Client: The target is a DUF1905 domain-containing protein from Pseudovibrio, possibly just one domain of it: MLDESFSFKASIWLTRNSQAAWHFISVPQDYADQIKFMTGSLSNGWGSVPVMVTIGKSCWQTSIFPDKRSGSYILPVKASIRKAEKLGEGDEAVVKMSLQLNV

My starting nanobody, numbered sequentially along its chain, is: QVQLQESGGGLVQPGGSLRLSCAASGSIVGGLIVGWYRQPPGKQREWVATILINGETSYADSVKGRFAISRDNAKNTVYLQMNDLKPEDTAVYYCNAWSPVGESWGQGTQVTVSS

Structure prediction before any mutation:
């Protein structure tokens, strides 16, 4: 239970304001609930979680962030990864993600 | 590359208030995900508060109702208003920012709440 890796398919979505455009993937709700439990977020407040992510041939370290509207986490997909994997808004990605709780 | 500088820390009595500032350069704070973290003496760094680019805020349960995160794009600064401070709020406070290209940390500012 303590060394959880998560694998799922999800579509990339875009949000923007006048300052920046961000590409995100939403973590499926049942995995989000497991992550909240494993990180103590139910008792210690709901914060970001460091993760190691694999999409296609790319593997990189980032964080997932709380999204209060959905009750889940959102995973940013930076431009270098999108270029390497030829991904954009609306594209589906297979995501492998592992929590980095000792980093 | 985003650079961050915290300020506003200090010594305060229980029940007092401080406002921490996180001044950014290299990007506008309205396009960043900005958070405050703290490291109490002898403990691991813990999350305090976050503001997303859409302005949505979230807080650790231990500070909810006492702390408020906000940002000012004109000053390119994110604030942590800390009210009703308690001895357990004593820590080095760090701001952290994520841009679309990566993460940056400030160097930290000490907050000491002494009874």
């Amino acid at each position: 239970m303590l060394d959880e890796s998560f694998s799922f398919k999800a579509s990339i979505w875009l949000t923007r304001n006048s300052q920046a455009a961000w590409h995100f993937i939403s973590v499926p709700q049942d995995y989000a609930d497991q992550i909240k439990f494993m990180t103590g977020s139910l008792s210690n407040g709901w914060g970001s979680v460091p993760v190691m992510v694999t999409i296609g041939k790319s593997c990189w370290q980032t964080s997932i962030f709380p999204d209060k509207r959905s009750g889940s986490y959102i995973l940013p997909v930076k431009a270098s990864i999108r270029k390497a994997e030829k991904l954009g808004e609306g594209d589906e990605a297979v995501v492998k993600m592992s929590l980095q709780l000792n980093v | 590359q985003v650079q961050l500088q915290e300020s506003g820390g200090g010594l305060v009595q229980p029940g007092g208030s401080l406002r921490l500032s996180c001044a950014a350069s290299g990007s506008i704070v309205g396009g960043l995900i900005v958070g405050w973290y703290r490291q109490p003496p002898g403990k691991q760094r813990e999350w305090v508060a976050t503001i997303l680019i859409n302005g949505e805020t979230s807080y650790a349960d231990s500070v909810k109702g006492r702390f408020a995160i906000s940002r000012d794009n004109a000053k390119n600064t994110v604030y942590l208003q800390m009210n009703d401070l308690k001895p357990e709020d004593t820590a080095v406070y760090y701001c952290n920012a994520w841009s679309p290209v990566g993460e940056s940390w400030g160097q930290g500012t000490q907050v000491t709440v002494s009874s």

What is the site like?

Consultant: It spans strands, loops and a little helix, mixing aromatic side chains with polar and charged ones. All structures and binding effects here are computed, and none has been tested experimentally.

Client: Briefly: E56Y, in CDR2, and binding?

Consultant: It is predicted to impair it. The edit trades a charge for an aromatic ring, but neither design docks convincingly, so contacts cannot explain the result. The start remains the reference, our best so far.

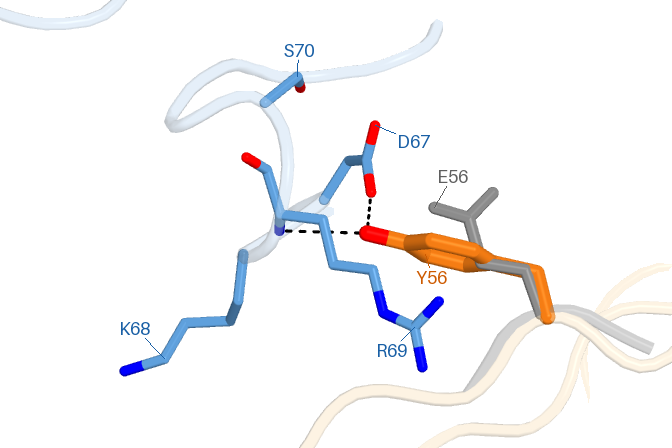
E56Y near target Asp67, Lys68 and Arg69, with the old binder laid onto the new pose, the old side chain gray, the new orange and target residues blue. Only one of the repeated predictions is pictured each time, with dashes for its possible hydrogen bonds; the discussion ignores those that don't recur across predictions.

Client: Would S58V, also in CDR2, tighten or loosen the grip?

Consultant: Tighten it, in the model. A credible pose appears, with Val58 against target Pro66 and Lys68. Valine probably suits the proline ring and lysine's hydrocarbon stem better than polar serine. This becomes the reference.

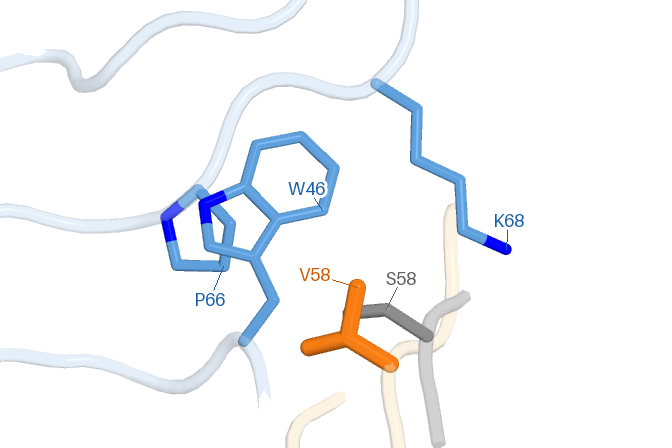
S58V with target Trp46, Pro66 and Lys68.

Client: Would the CDR2 variant I53T be preferred over the reference?

Consultant: No, the reference is predicted to bind better. Both side chains rest on target Trp22, though the smaller, more polar threonine may cover it less well.

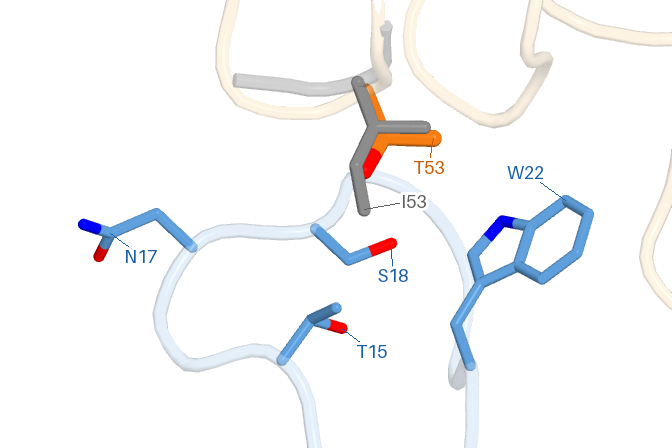
I53T with target Thr15, Asn17 and Trp22.

Client: What do E56F and, in CDR3, P100V do to binding?

Consultant: They greatly impair it, by prediction, leaving no reliable pose. In the reference, Glu56 forms a salt bridge with target Arg69 and a hydrogen bond to the target's Lys68 backbone, while Pro100 lies against target Trp22. Phenylalanine cannot make those polar bonds and valine lacks proline's rigidity, so either could be responsible.

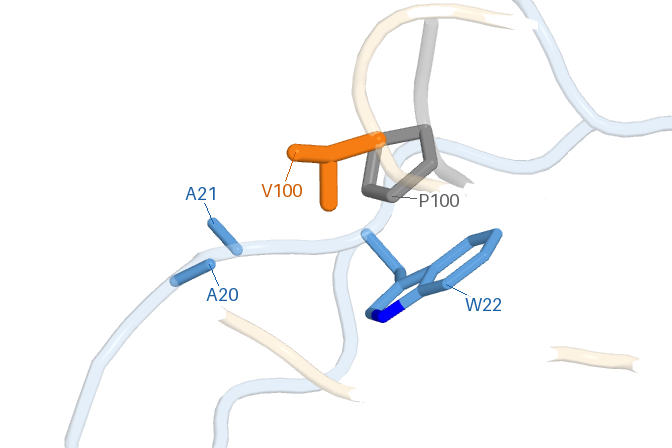
P100V with target Ala20, Ala21 and Trp22.

Client: Would L32R, in CDR1, tighten or loosen the grip?

Consultant: The model says loosen it. Leucine and arginine both only graze target Trp22. Elsewhere, binder Trp98 gains packing and Glu56 a hydrogen bond, but Tyr37 and Thr57 lose theirs to target Ser48 and Lys68. The cost may be indirect.

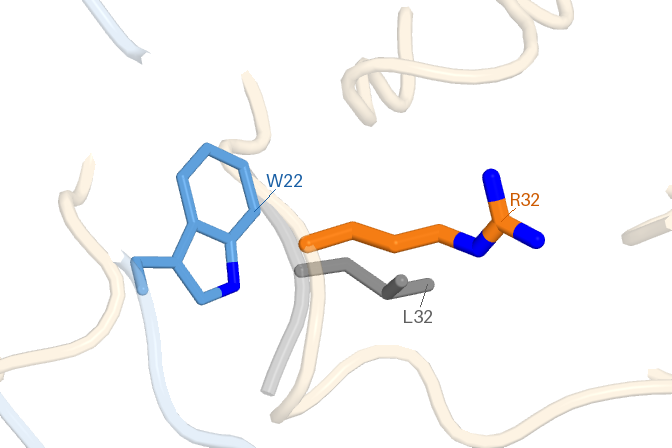
L32R with target Trp22.

Client: Would W98I, in CDR3, be preferred?

Consultant: No, the reference is predicted to bind far better. Trp98 lies across target Thr62, Ser63 and Phe65, and with isoleucine the pose becomes uncertain. A branched side chain may be a poor substitute for a flat ring here.

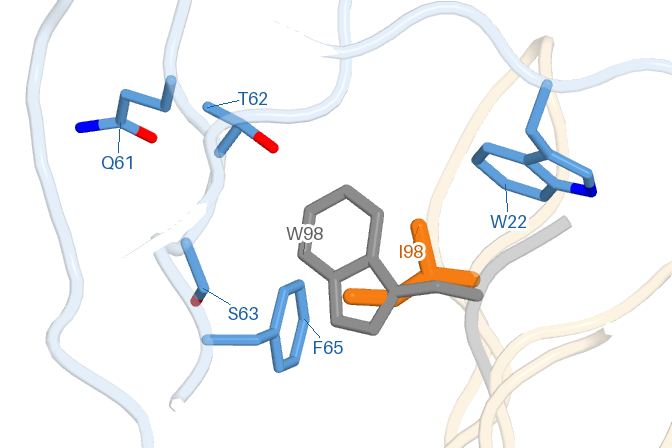
W98I with target Thr62, Ser63 and Phe65.

Client: Briefly: I33L, in CDR1, and binding?

Consultant: It sharply impairs predicted binding. Ile33 touches both target Trp22 and Phe65, while leucine yields no trustworthy pose. The two are equally large and similarly hydrophobic, so the position of the branch seems to matter.

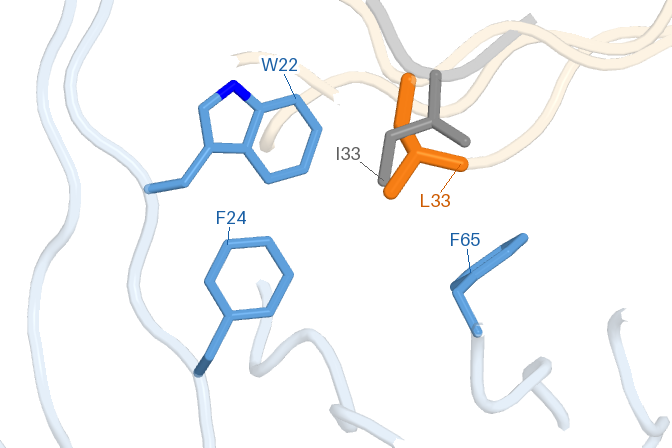
I33L with target Trp22, Phe24 and Phe65.

Client: Would L52Y with I53T, both in CDR2, tighten or loosen the grip?

Consultant: Loosen it greatly, the model suggests, with no dependable pose. Leu52 sits on target Phe65 and Ile53 on target Trp22. I53T alone costs less, so tyrosine probably adds harm, perhaps through its bulk.

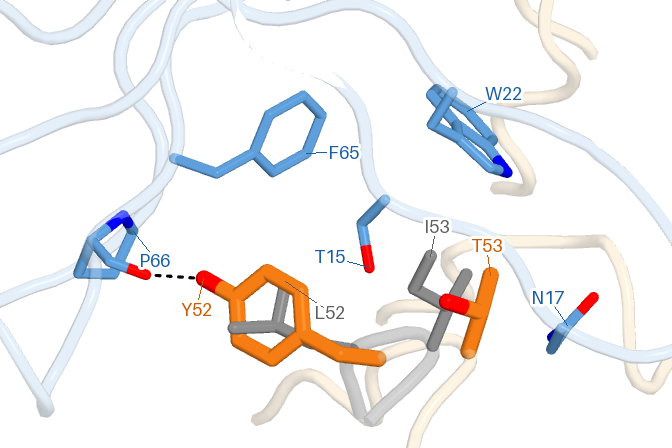
L52Y and I53T with target Trp22, Phe65 and Pro66.

Client: Would L52I be preferred?

Consultant: No, the reference has better predicted binding. Isoleucine loses leucine's contact with target Phe65, and new packing elsewhere, including binder Ile33 on target Phe24, does not compensate. Branching nearer the backbone may keep it from reaching the ring.

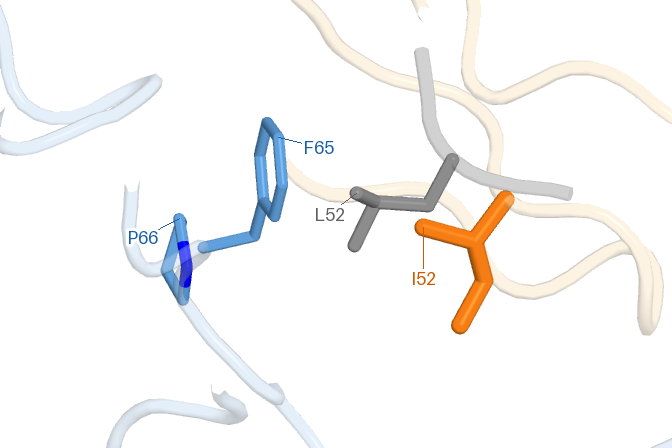
L52I with target Phe65 and Pro66.

Client: How do I28R, in CDR1, and E56N affect binding?

Consultant: They are predicted to impair it severely, and docking becomes unreliable. Ile28 packs against target Gln19 in the reference, and neutral asparagine cannot keep Glu56's salt bridge to target Arg69. The two effects cannot be separated.

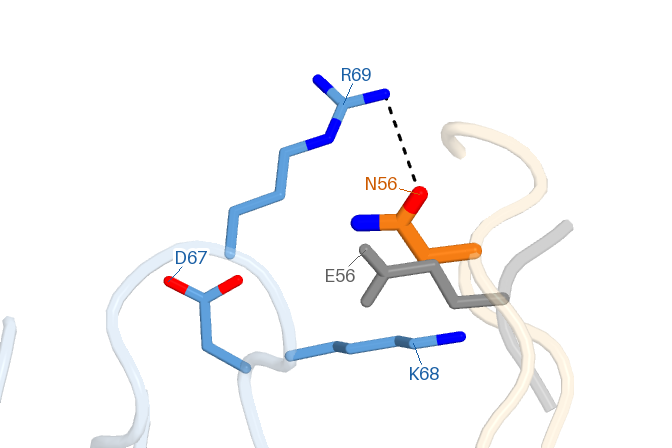
E56N with target Asp67, Lys68 and Arg69.

Client: Would E56P tighten or loosen the grip?

Consultant: Loosen it, as modelled. Proline merely brushes target Arg69, giving up glutamate's salt bridge and its contacts with target Lys68. Those losses apparently outweigh new contacts elsewhere and relief from the like charge of target Asp67.

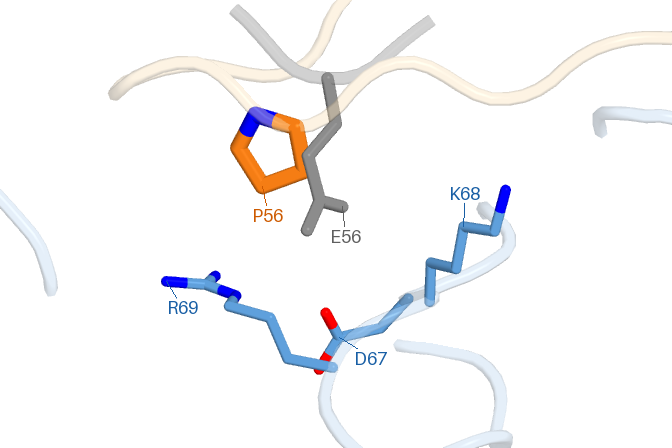
E56P with target Asp67, Lys68 and Arg69.

Client: Would T57D, in CDR2, be preferred?

Consultant: No, neither is predicted to bind better, so the reference stays. Aspartate keeps threonine's backbone hydrogen bond to target Lys68 and adds a salt bridge to it. That bridge may barely repay the cost of stripping water from the charges.

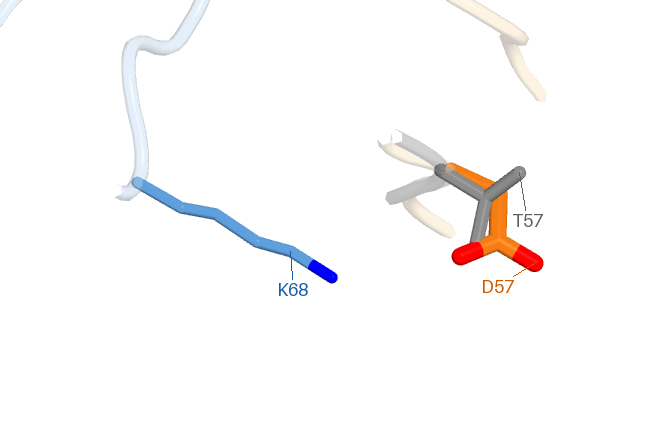
T57D with target Lys68.

Client: Briefly: I53W plus E56Y, and binding?

Consultant: A large predicted loss, with no convincing pose. Tryptophan could crowd target Trp22, where Ile53 sits, and tyrosine removes the charge that pairs with target Arg69. Either or both may matter.

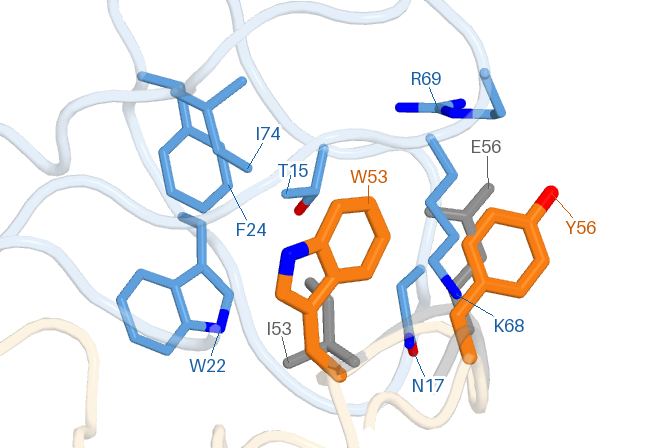
I53W and E56Y with target Trp22, Lys68 and Arg69.

Client: Would I33N with L52S tighten or loosen the grip?

Consultant: Loosen it markedly, by prediction, leaving the pose unresolved. Ile33 and Leu52 both cover target Phe65, and Ile33 also meets target Trp22. Small polar replacements probably leave those rings poorly covered.

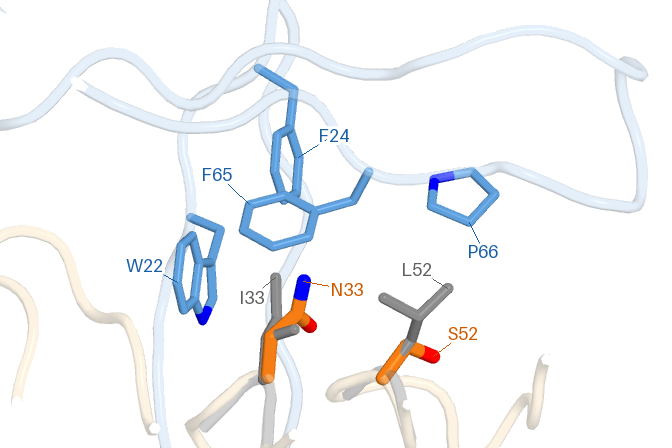
I33N and L52S with target Trp22, Phe24 and Phe65, the variant laid onto the earlier design's pose.

Client: Would I53T combined with V101E, in CDR3, be preferred?

Consultant: Yes, it is predicted to bind better and becomes the reference. Thr53 stays on target Trp22. Where Val101 hardly reaches target Lys78, glutamate packs against target Ala79 and hydrogen-bonds to its backbone. Binder Gly30 loses a hydrogen bond to target Asn17, and Val58 its packing on target Lys68. Since I53T alone fares worse, V101E likely supplies the gain, by itself or through the pairing.

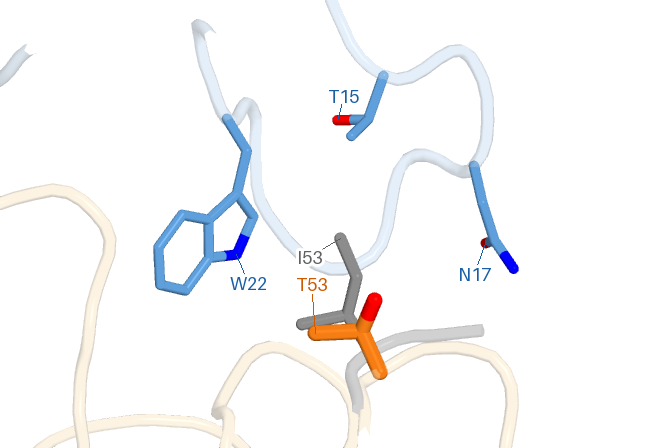
I53T with target Thr15, Asn17 and Trp22.

Client: What about G30H, in CDR1, with W98F?

Consultant: They greatly impair predicted binding. His30 packs against target Gln19, which glycine only skims. Phe98 keeps tryptophan's contacts with target Ser63 and Phe65 but loses Thr62. Binder Glu56 and Glu101 also lose their hydrogen bonds to the target backbone. Neither edit can be singled out.

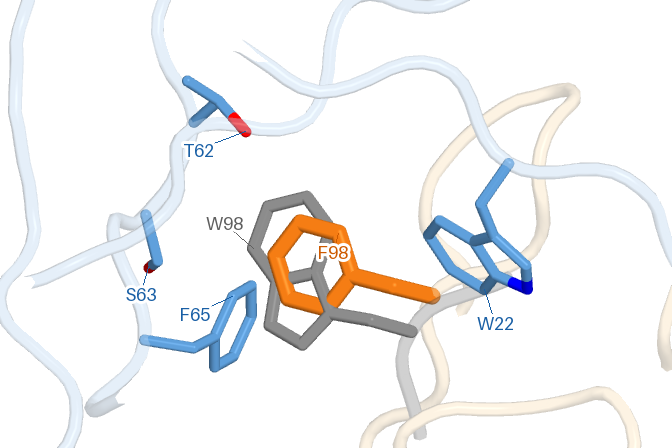
W98F with target Thr62, Ser63 and Phe65.

Client: Would W98H tighten or loosen the grip?

Consultant: Tighten it, in the model, making this the reference. Histidine keeps target Phe65 but gives up Thr62 and Ser63. In the binder's framework, Gln44 now meets target Asn102, while Trp47 packs on target Ser48 and makes a backbone hydrogen bond to target Asn44. Binder Tyr37 loses its bond to target Ser48, and Glu56 is no longer close to target Asp67. The smaller ring may let the framework settle closer, though size alone cannot explain it, given isoleucine's result.

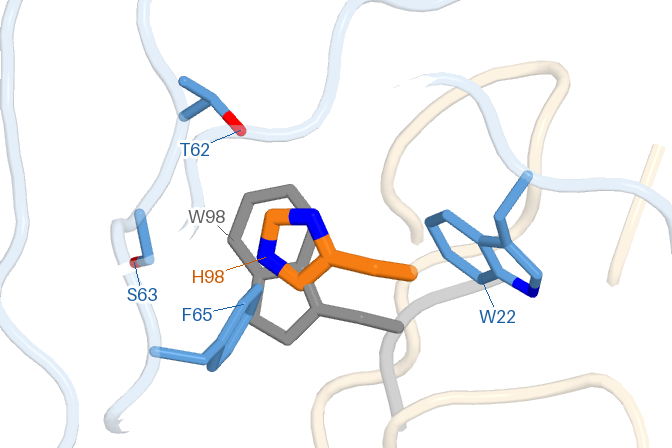
W98H with target Trp22, Thr62, Ser63 and Phe65.

Client: Which design is best overall?

Consultant: That one, carrying I53T, S58V, W98H and V101E. It has a confidently modelled interface and far better predicted binding than the start: QVQLQESGGGLVQPGGSLRLSCAASGSIVGGLIVGWYRQPPGKQREWVATILTNGETVYADSVKGRFAISRDNAKNTVYLQMNDLKPEDTAVYYCNAHSPEGESWGQGTQVTVSS

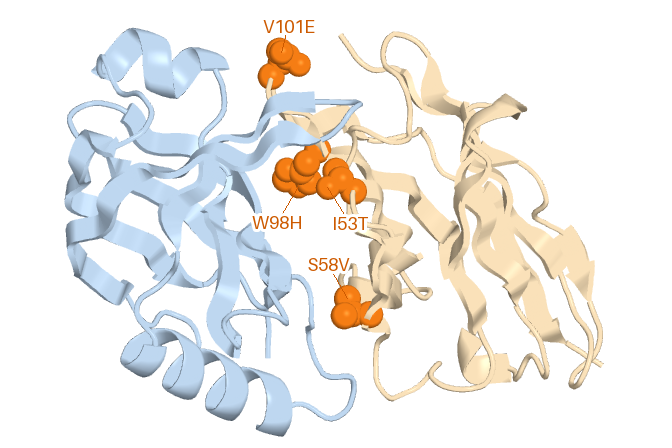
The final complex, target pale blue and binder pale orange, with side chains that differ from the start as orange spheres.

Client: So what does this target want from a binder?

Consultant: The predictions favor close-fitting cover for target Trp22, Phe24 and Phe65. Binder Ile33 touches all three, Leu52 and His98 meet Phe65, and Thr53 and Pro100 meet Trp22. Shape appears crucial: isoleucine at 33, leucine at 52, and histidine ahead of tryptophan at 98.

Around that core, they favor a small hydrophobic valine at binder position 58 against target Pro66, and glutamate at 56 beside target Lys68. Thr53 is favored only alongside Glu101, whose own contact does not persist in the final model. Backbone hydrogen bonds join binder Gly31 to target Trp22 and Pro100 to target Ala79. Binder Trp47, Thr50, Asp61 and Ser62 hold the target loop from Asn44 to Ser48.

The predictions argue against arginine at binder position 32, isoleucine at 98, replacing Glu56, and even conservative swaps at 33 or 52. Bulky or small polar residues over the target's rings also fare poorly, though that evidence comes largely from paired edits.